Designing a minibinder against a Pseudonocardia putative quinol monooxygenase

The target was a putative quinol monooxygenase from Pseudonocardia sp., and the sequence used may be just one domain of it.

Target sequence: MFDSPTPPTLLAKLTALPGKDNEVAALLAELAQEVRAEPGNVVFTVHRLRDDQNVFLVYEVYEDEHAFRAHMSTTHGLTFNERIETLVEGGASQLTWLTSNDT

The starting design was a 93-residue minibinder: GLTVEEVRDLAVEWLEAFDRGEMSFQRLFFKVVGAFNKFLEENTSEETYKRAKRKVFKAAERYLDEEEYEEIEVSVEIVRARNLRELRERLAQ

The target site centred on a largely helical stretch from Glu65 to Glu85, with a loop at Gly90 to Ser93, the strand residue Leu95 and the N-terminus nearby. It offered greasy side chains such as Met72 and Leu78, hydroxyls on Ser73 and Thr75, and negative charges on Glu82 and Glu85. The binder approached it with helices 2 and 4.

Every structure and binding outcome here was computed, not measured. Each trial made several substitutions in the current lead, the best design up to that point.

1. Phe30→Leu, Lys38→Ile and Val74→Tyr came out far behind the starting design in the prediction. The variant could not be placed reliably, so only the old contacts offered clues. In helix 2, Phe30 had rested against target Met72, Leu78 and Asn81, while Lys38 had formed a salt bridge with target Glu82. Leucine covers less surface and isoleucine has no charge. Tyrosine also added bulk in helix 4, where Val74 had only grazed target Arg69.

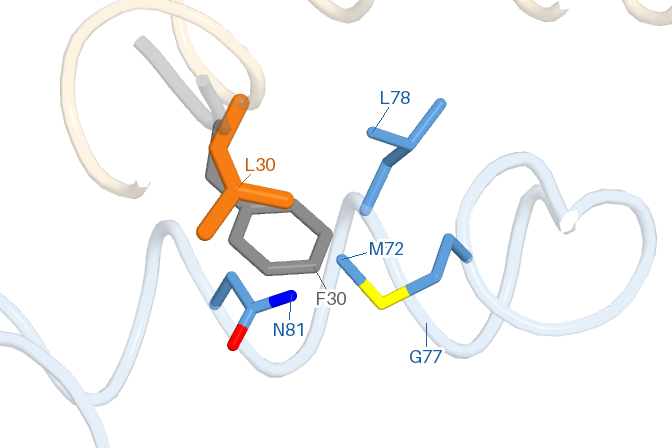
Phe30→Leu near target Met72, Leu78 and Asn81, with the old side chain gray, the new one orange and target residues blue. Each close-up shows one of several predicted models, with close polar atoms joined by dashes; the text counts only contacts that most of the models share.

2. With Arg27→Thr and Glu70→Lys, predicted affinity decreased sharply. Arg27, in helix 2, had paired with target Glu85 and lain along the loop at Gly91 and Ala92. The short, neutral threonine merely brushed Ala92, and binder Lys31 lost its packing against Glu85. Position 70, in helix 4, stayed marginal to target Arg69, making the lost arginine the likelier cause.

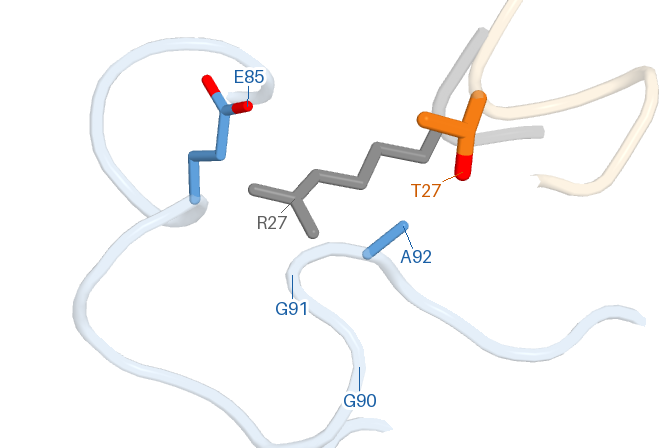
Arg27→Thr beside target Glu85, Gly91 and Ala92.

3. The predicted effect of Glu67→Lys, Glu70→Asp and Arg82→Lys, all in helix 4, was strongly negative. Arg82 had hydrogen bonded to target Thr75 and the Ser73 backbone while lying against Thr74 and Thr75. Lysine kept only the Thr75 bond, suggesting that charge could not replace arginine's broad, forked tip. Lys67 also gave up a hydrogen bond to the target's Met1 backbone, and Asp70 made no lasting contact.

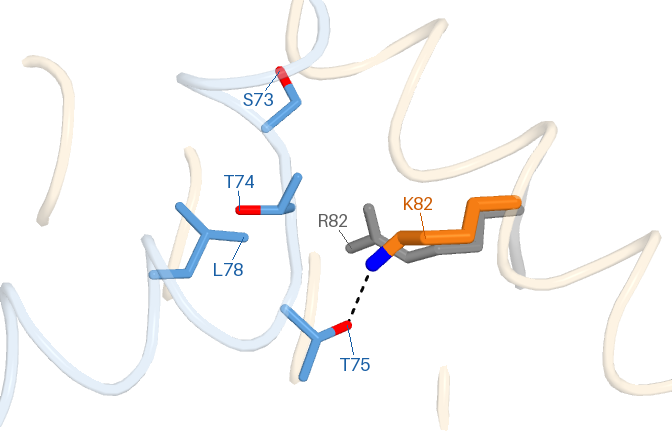
Arg82→Lys near target Ser73, Thr74 and Thr75.

4. Gln26→Tyr, Phe30→Ser and Glu70→Gln fell well behind in the prediction. Ser30 hydrogen bonded to target Asn81 but no longer reached Met72 or Leu78, probably a poor trade for nonpolar burial. In helix 2, Gln26 had touched target Ala92 and Leu95 and hydrogen bonded to Ser93, whereas tyrosine leaned on Met72 and Leu95. Gln70 stayed clear of the target.

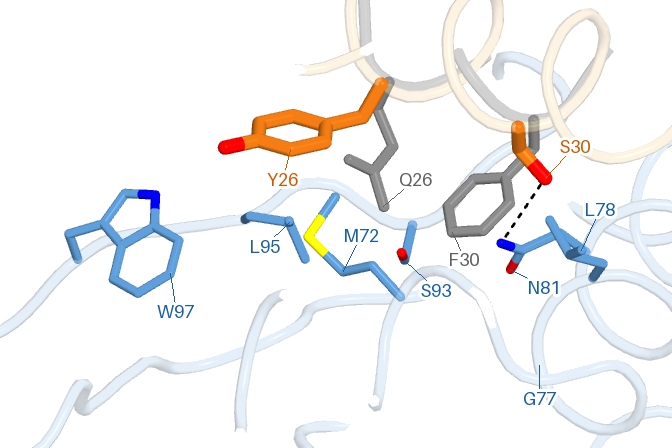
Gln26→Tyr and Phe30→Ser among target Met72, Leu78, Asn81, Ser93 and Leu95.

5. Arg27→Ser with Arg82→Glu produced a large decrease in predicted affinity. No dependable complex emerged. Serine could hardly preserve the salt bridge to target Glu85, and glutamate cannot donate a hydrogen bond to the target's Ser73 backbone, so both helices plausibly lost an anchor.

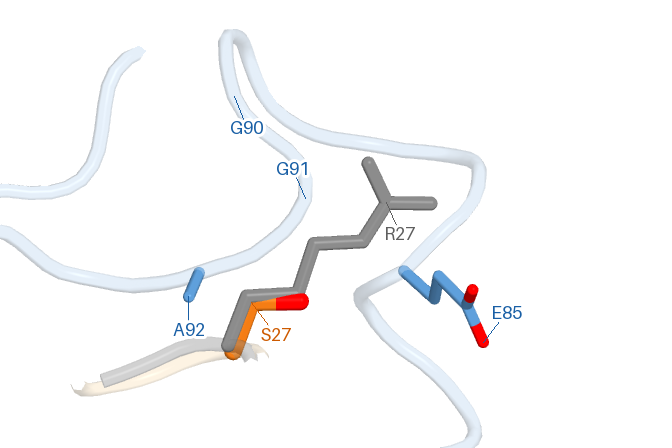
Arg27→Ser near target Glu85, Gly91 and Ala92.

6. For Phe30→Asn and Asn37→Leu, the predicted effect was heavily negative. The binding position became uncertain. Both original helix 2 residues had touched target Leu78. Leucine at 37 might suit that neighbour, but any benefit apparently failed to offset putting a small polar amide in place of the aromatic ring.

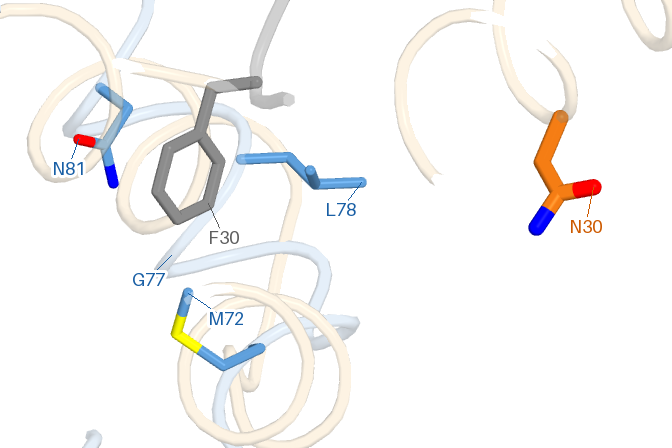
Phe30→Asn, laid onto the earlier design's pose, with target Met72, Leu78 and Asn81.

7. Phe29→Tyr, Phe57→Met and Glu71→Asp came out ahead in the prediction and became the current lead. In helix 2, Tyr29 preserved the ring's contact with target Met72 and added a hydrogen bond to its backbone. In helix 4, Asp71 formed a salt bridge with target Arg69, where glutamate had made no consistent contact, and binder Val74 settled against Arg69 too. Position 57, in helix 3, remained off the interface. Either new polar interaction could have helped.

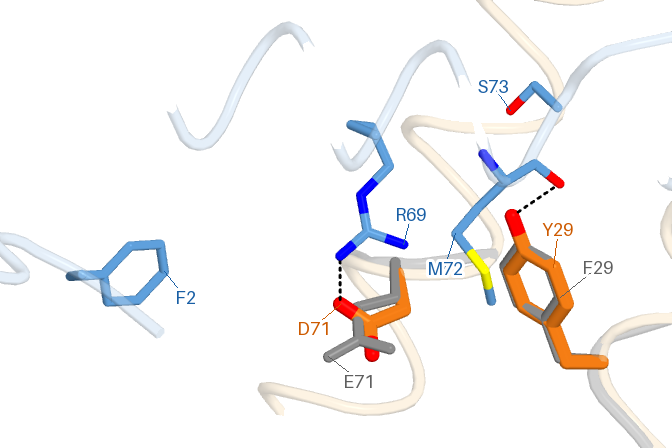
Phe29→Tyr and Glu71→Asp with target Phe2, Arg69, Met72 and Ser73.

8. Predicted affinity dropped steeply after Arg27→Asn, Lys31→Arg and Arg82→Leu. The model found no convincing placement. Position 31, in helix 2, retained a positive charge for its partner, target Glu85. The likelier damage came from removing the other charge facing Glu85 and from offering a nonpolar leucine to target Ser73 and Thr75.

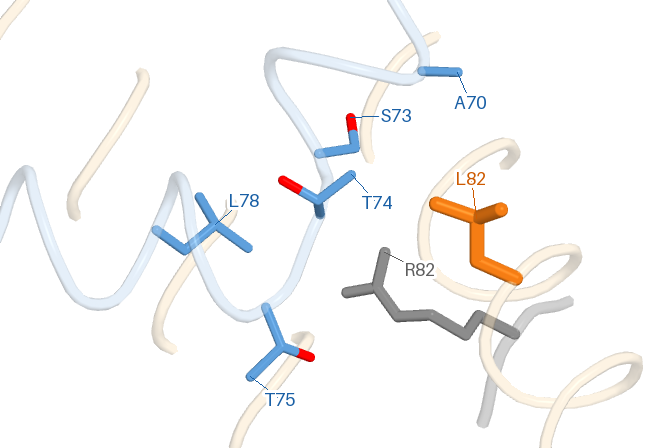
Arg82→Leu near target Ser73, Thr74 and Thr75.

9. Phe30→Gly and Arg82→Tyr landed far behind the current lead in the prediction. The complex was too uncertain to interpret. Glycine left no side chain to cover target Met72 and Leu78 and may have weakened helix 2, while tyrosine's rigid ring was unlikely to reproduce arginine's hydrogen bonds.

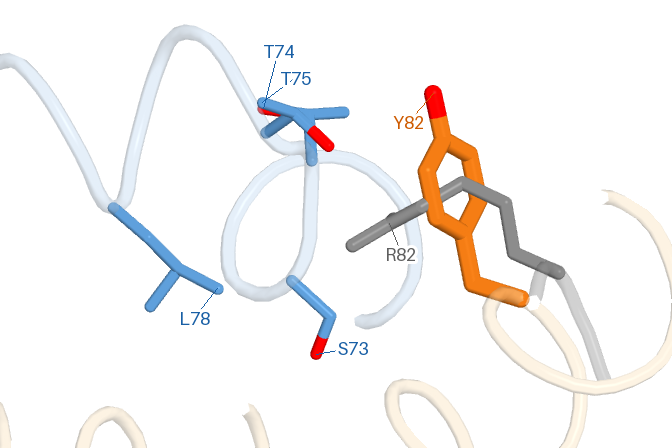
Arg82→Tyr beside target Ser73, Thr74 and Thr75.

10. Tyr29→Arg, Glu67→Leu and Glu70→Leu had a large negative predicted effect. No trustworthy arrangement was found. In the current lead, Glu67 had only skimmed target Met1 and Glu70 had no regular partner. That cast suspicion on losing the ring against target Met72, although exposed leucines could also have hurt.

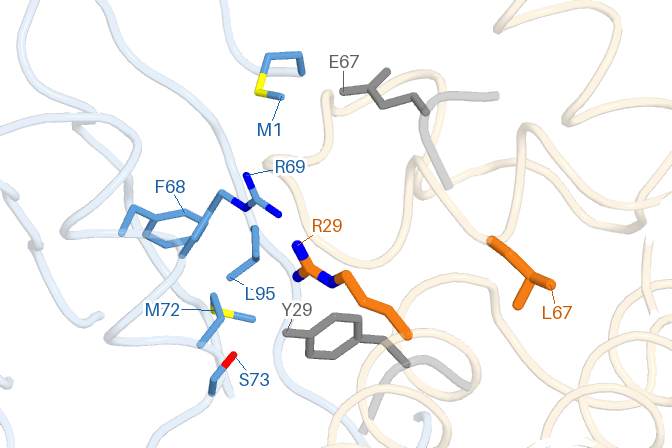
Tyr29→Arg and Glu67→Leu near target Met1, Arg69 and Met72.

11. Combining Phe30→Leu, Asn37→Asp and Arg82→Lys greatly decreased predicted affinity. The binder had no well-defined position. Leu30 and Lys82 had each appeared in an earlier losing variant, and aspartate now put a charge beside the target's hydrophobic Leu78. Conservative-looking swaps may still have removed the shapes this surface needed.

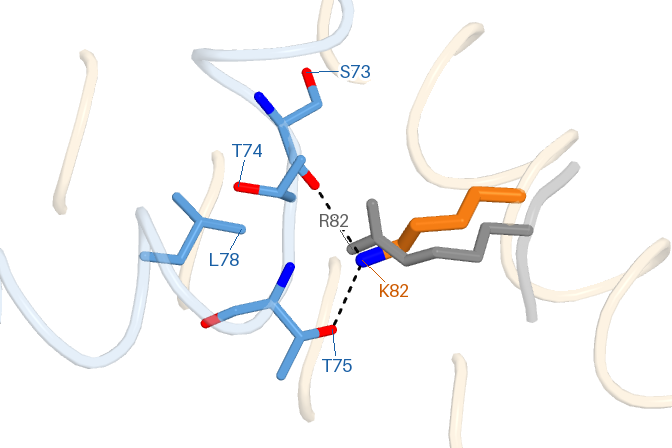
Arg82→Lys alongside target Ser73, Thr74 and Thr75.

12. With Ser75→Gly and Ile78→Asn, both in helix 4, predicted affinity increased, and both were carried forward. Ile78 had lain against target Arg69 and Ser73, whereas asparagine hydrogen bonded to the Arg69 backbone. Gly75 gave up serine's hydrogen bond to target Ser73, and binder Arg82 lost contact with target Thr74. The new backbone bond may have outweighed these losses, though the contacts alone did not settle it.

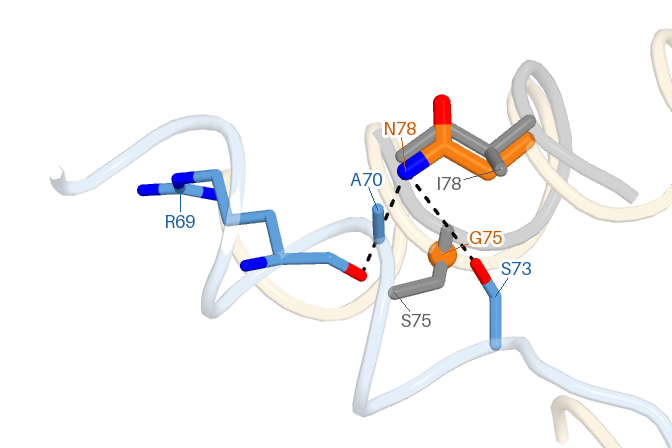
Ile78→Asn and Ser75→Gly with target Arg69, Ala70 and Ser73.

13. Gln26→Phe, Arg27→Asn and Lys31→Glu trailed by a wide margin in the prediction. No credible binding mode remained. Both positive partners of target Glu85 were gone, and Glu31 probably repelled it. Phenylalanine also could not retain glutamine's hydrogen bond to target Ser93, but its own effect could not be separated out.

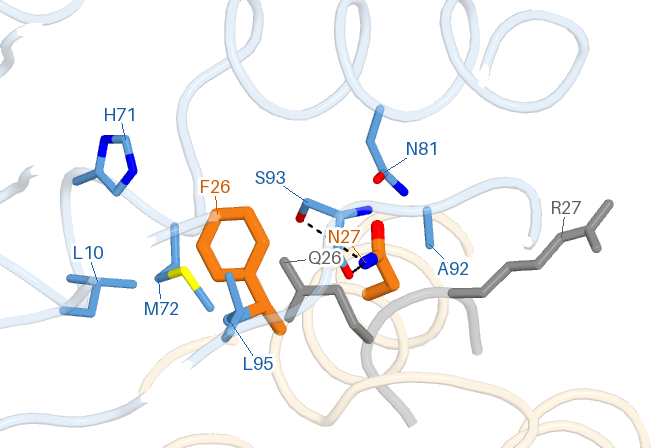
Gln26→Phe and Arg27→Asn near target Asn81, Ala92, Ser93 and Leu95.

14. The predicted effect of Gln26→Ile, Glu46→Asp and Glu68→Gln was positive, making this the current lead. Ile26 surrendered the bond to target Ser93 but kept Ala92 and Leu95 and reached Met1 and Phe2, a nonpolar cluster suited to its branched side chain. The backbone of binder Gly75 also gained a hydrogen bond to target Ser73. Positions 46 and 68, in helices 3 and 4, had no persistent target contact, so Ile26 was the most plausible contributor.

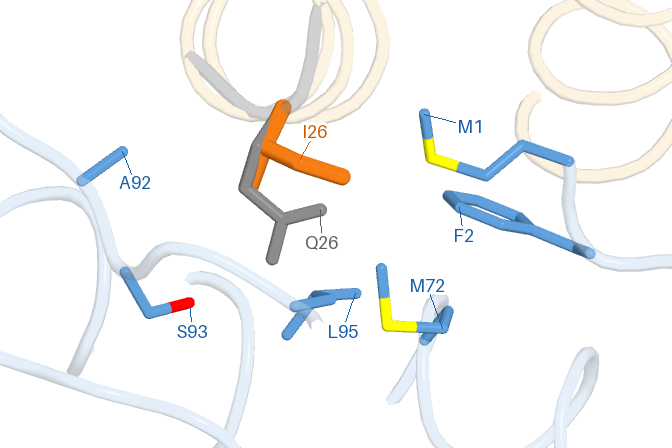
Gln26→Ile among target Met1, Phe2, Ala92, Ser93 and Leu95.

15. Asp71→Glu, Gly75→Ala and Asn78→Leu came out behind in the prediction. In the current lead, Asp71 had also been hydrogen bonding to the backbone of target Met1 and Phe2. The longer glutamate kept the Arg69 salt bridge but lost those bonds. Ala75 lost the bond to target Ser73, and Leu78 swapped its bond to the Arg69 backbone for packing. This edge seemed to prefer short residues making precise hydrogen bonds.

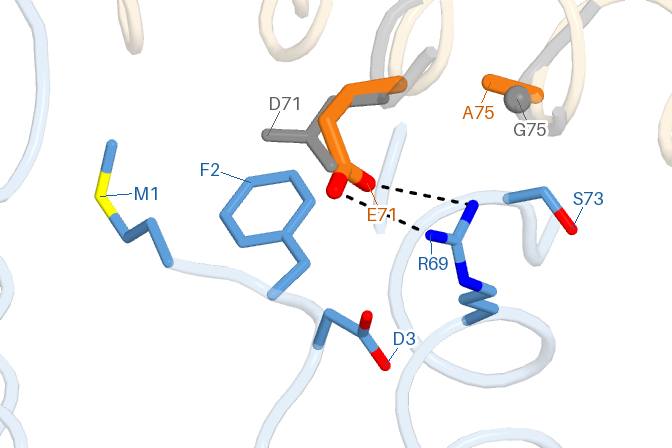
Asp71→Glu and Gly75→Ala near target Met1, Phe2, Arg69 and Ser73.

16. After Phe25→Leu, Phe30→Ala and Lys31→Ile, predicted affinity fell a long way. The docking was unresolved. Phe25 had covered target Met1 and Phe2, so helix 2 shed aromatic surface there and at target Met72 and Leu78, along with Lys31's charge opposite target Glu85. Any of these losses could have mattered.

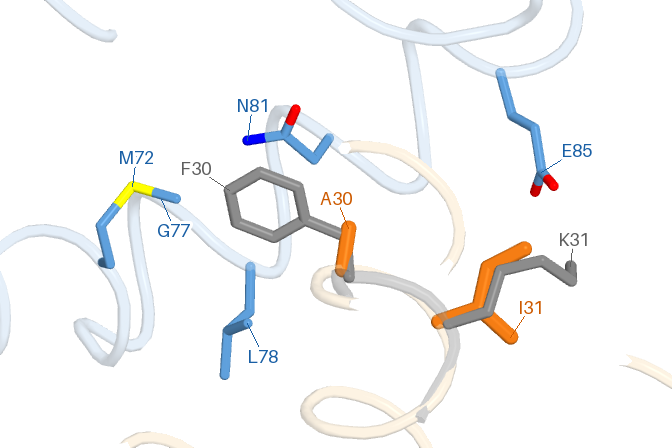
Phe30→Ala and Lys31→Ile, laid onto the earlier design's pose, with target Met72, Leu78, Asn81 and Glu85.

17. Lys31→Arg, Gly34→Ile and Glu67→Asn left predicted affinity essentially unchanged and were not adopted. Arg31 maintained the salt bridge to target Glu85. Ile34, in helix 2, reached target Leu78 and Glu82, where glycine had scarcely met Leu78. Asn67 removed a negative charge near target Asp3 but lost the Met1 backbone bond, and binder Gly75 lost its bond to target Ser73. Gains and losses may have cancelled.

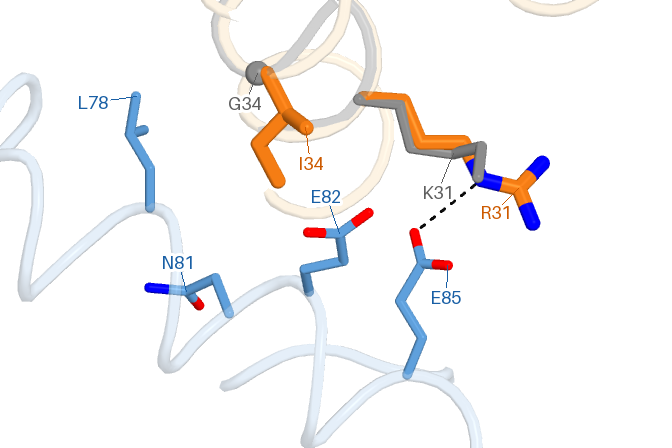
Lys31→Arg and Gly34→Ile beside target Leu78, Glu82 and Glu85.

18. Ser24→Pro, Phe25→Leu and Glu67→Asp had a negative predicted effect. Leu25 held target Met1 but lost Phe2. Asp67 lost the Met1 backbone bond while remaining near the like charge of target Asp3. Loop position 24 stayed peripheral, yet binder Arg27 lost its salt bridge to target Glu85, perhaps because proline shifted the start of helix 2.

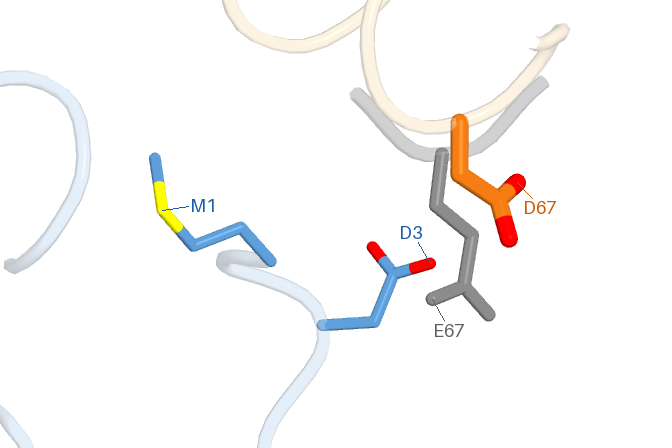
Glu67→Asp near target Met1 and Asp3.

The best design came from trial 14, carrying the substitutions of trials 7, 12 and 14. It came out far ahead of the start in the prediction, with a confidently modelled interface.

Final sequence: GLTVEEVRDLAVEWLEAFDRGEMSFIRLYFKVVGAFNKFLEENTSDETYKRAKRKVMKAAERYLDEEQYEDIEVGVENVRARNLRELRERLAQ

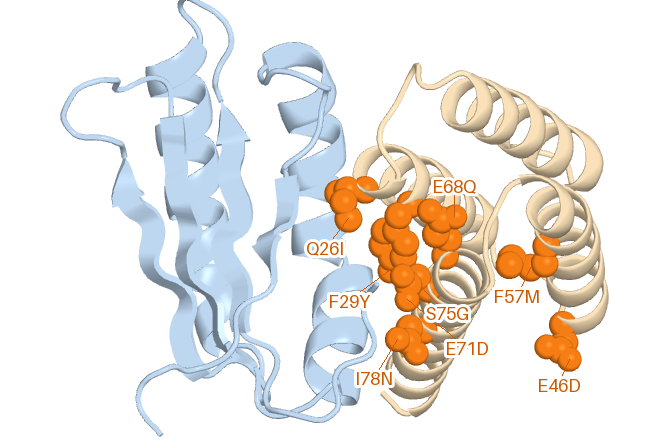
The whole final complex, with the target pale blue, the binder pale orange and side chains that differ from the start as orange spheres.

Because substitutions always came in groups, the preferences at single positions are inferences. On binder helix 2, the predictions favored a hydrophobic face: Phe30 over target Met72 and Leu78, Tyr29 adding a hydrogen bond to the Met72 backbone, and Phe25 and Ile26 against the target's Met1 and Phe2. They also favored positive charges facing the target's glutamates, with Arg27 and either lysine or arginine at 31 opposite Glu85, and Lys38 retained opposite Glu82.

On binder helix 4, the predictions favored well-fitted polar contacts: Asp71 between target Arg69 and the N-terminus, a compact Gly75 beside target Ser73, Asn78 at the Arg69 backbone, and Arg82 at target Ser73 and Thr75. Above all, they argued against shrinking Phe30 or replacing Arg27 or Arg82, since every variant that did so fell far behind. Removing the positive charge at 31, trimming Phe25 to leucine and putting larger residues at 71, 75 and 78 together also looked unfavorable.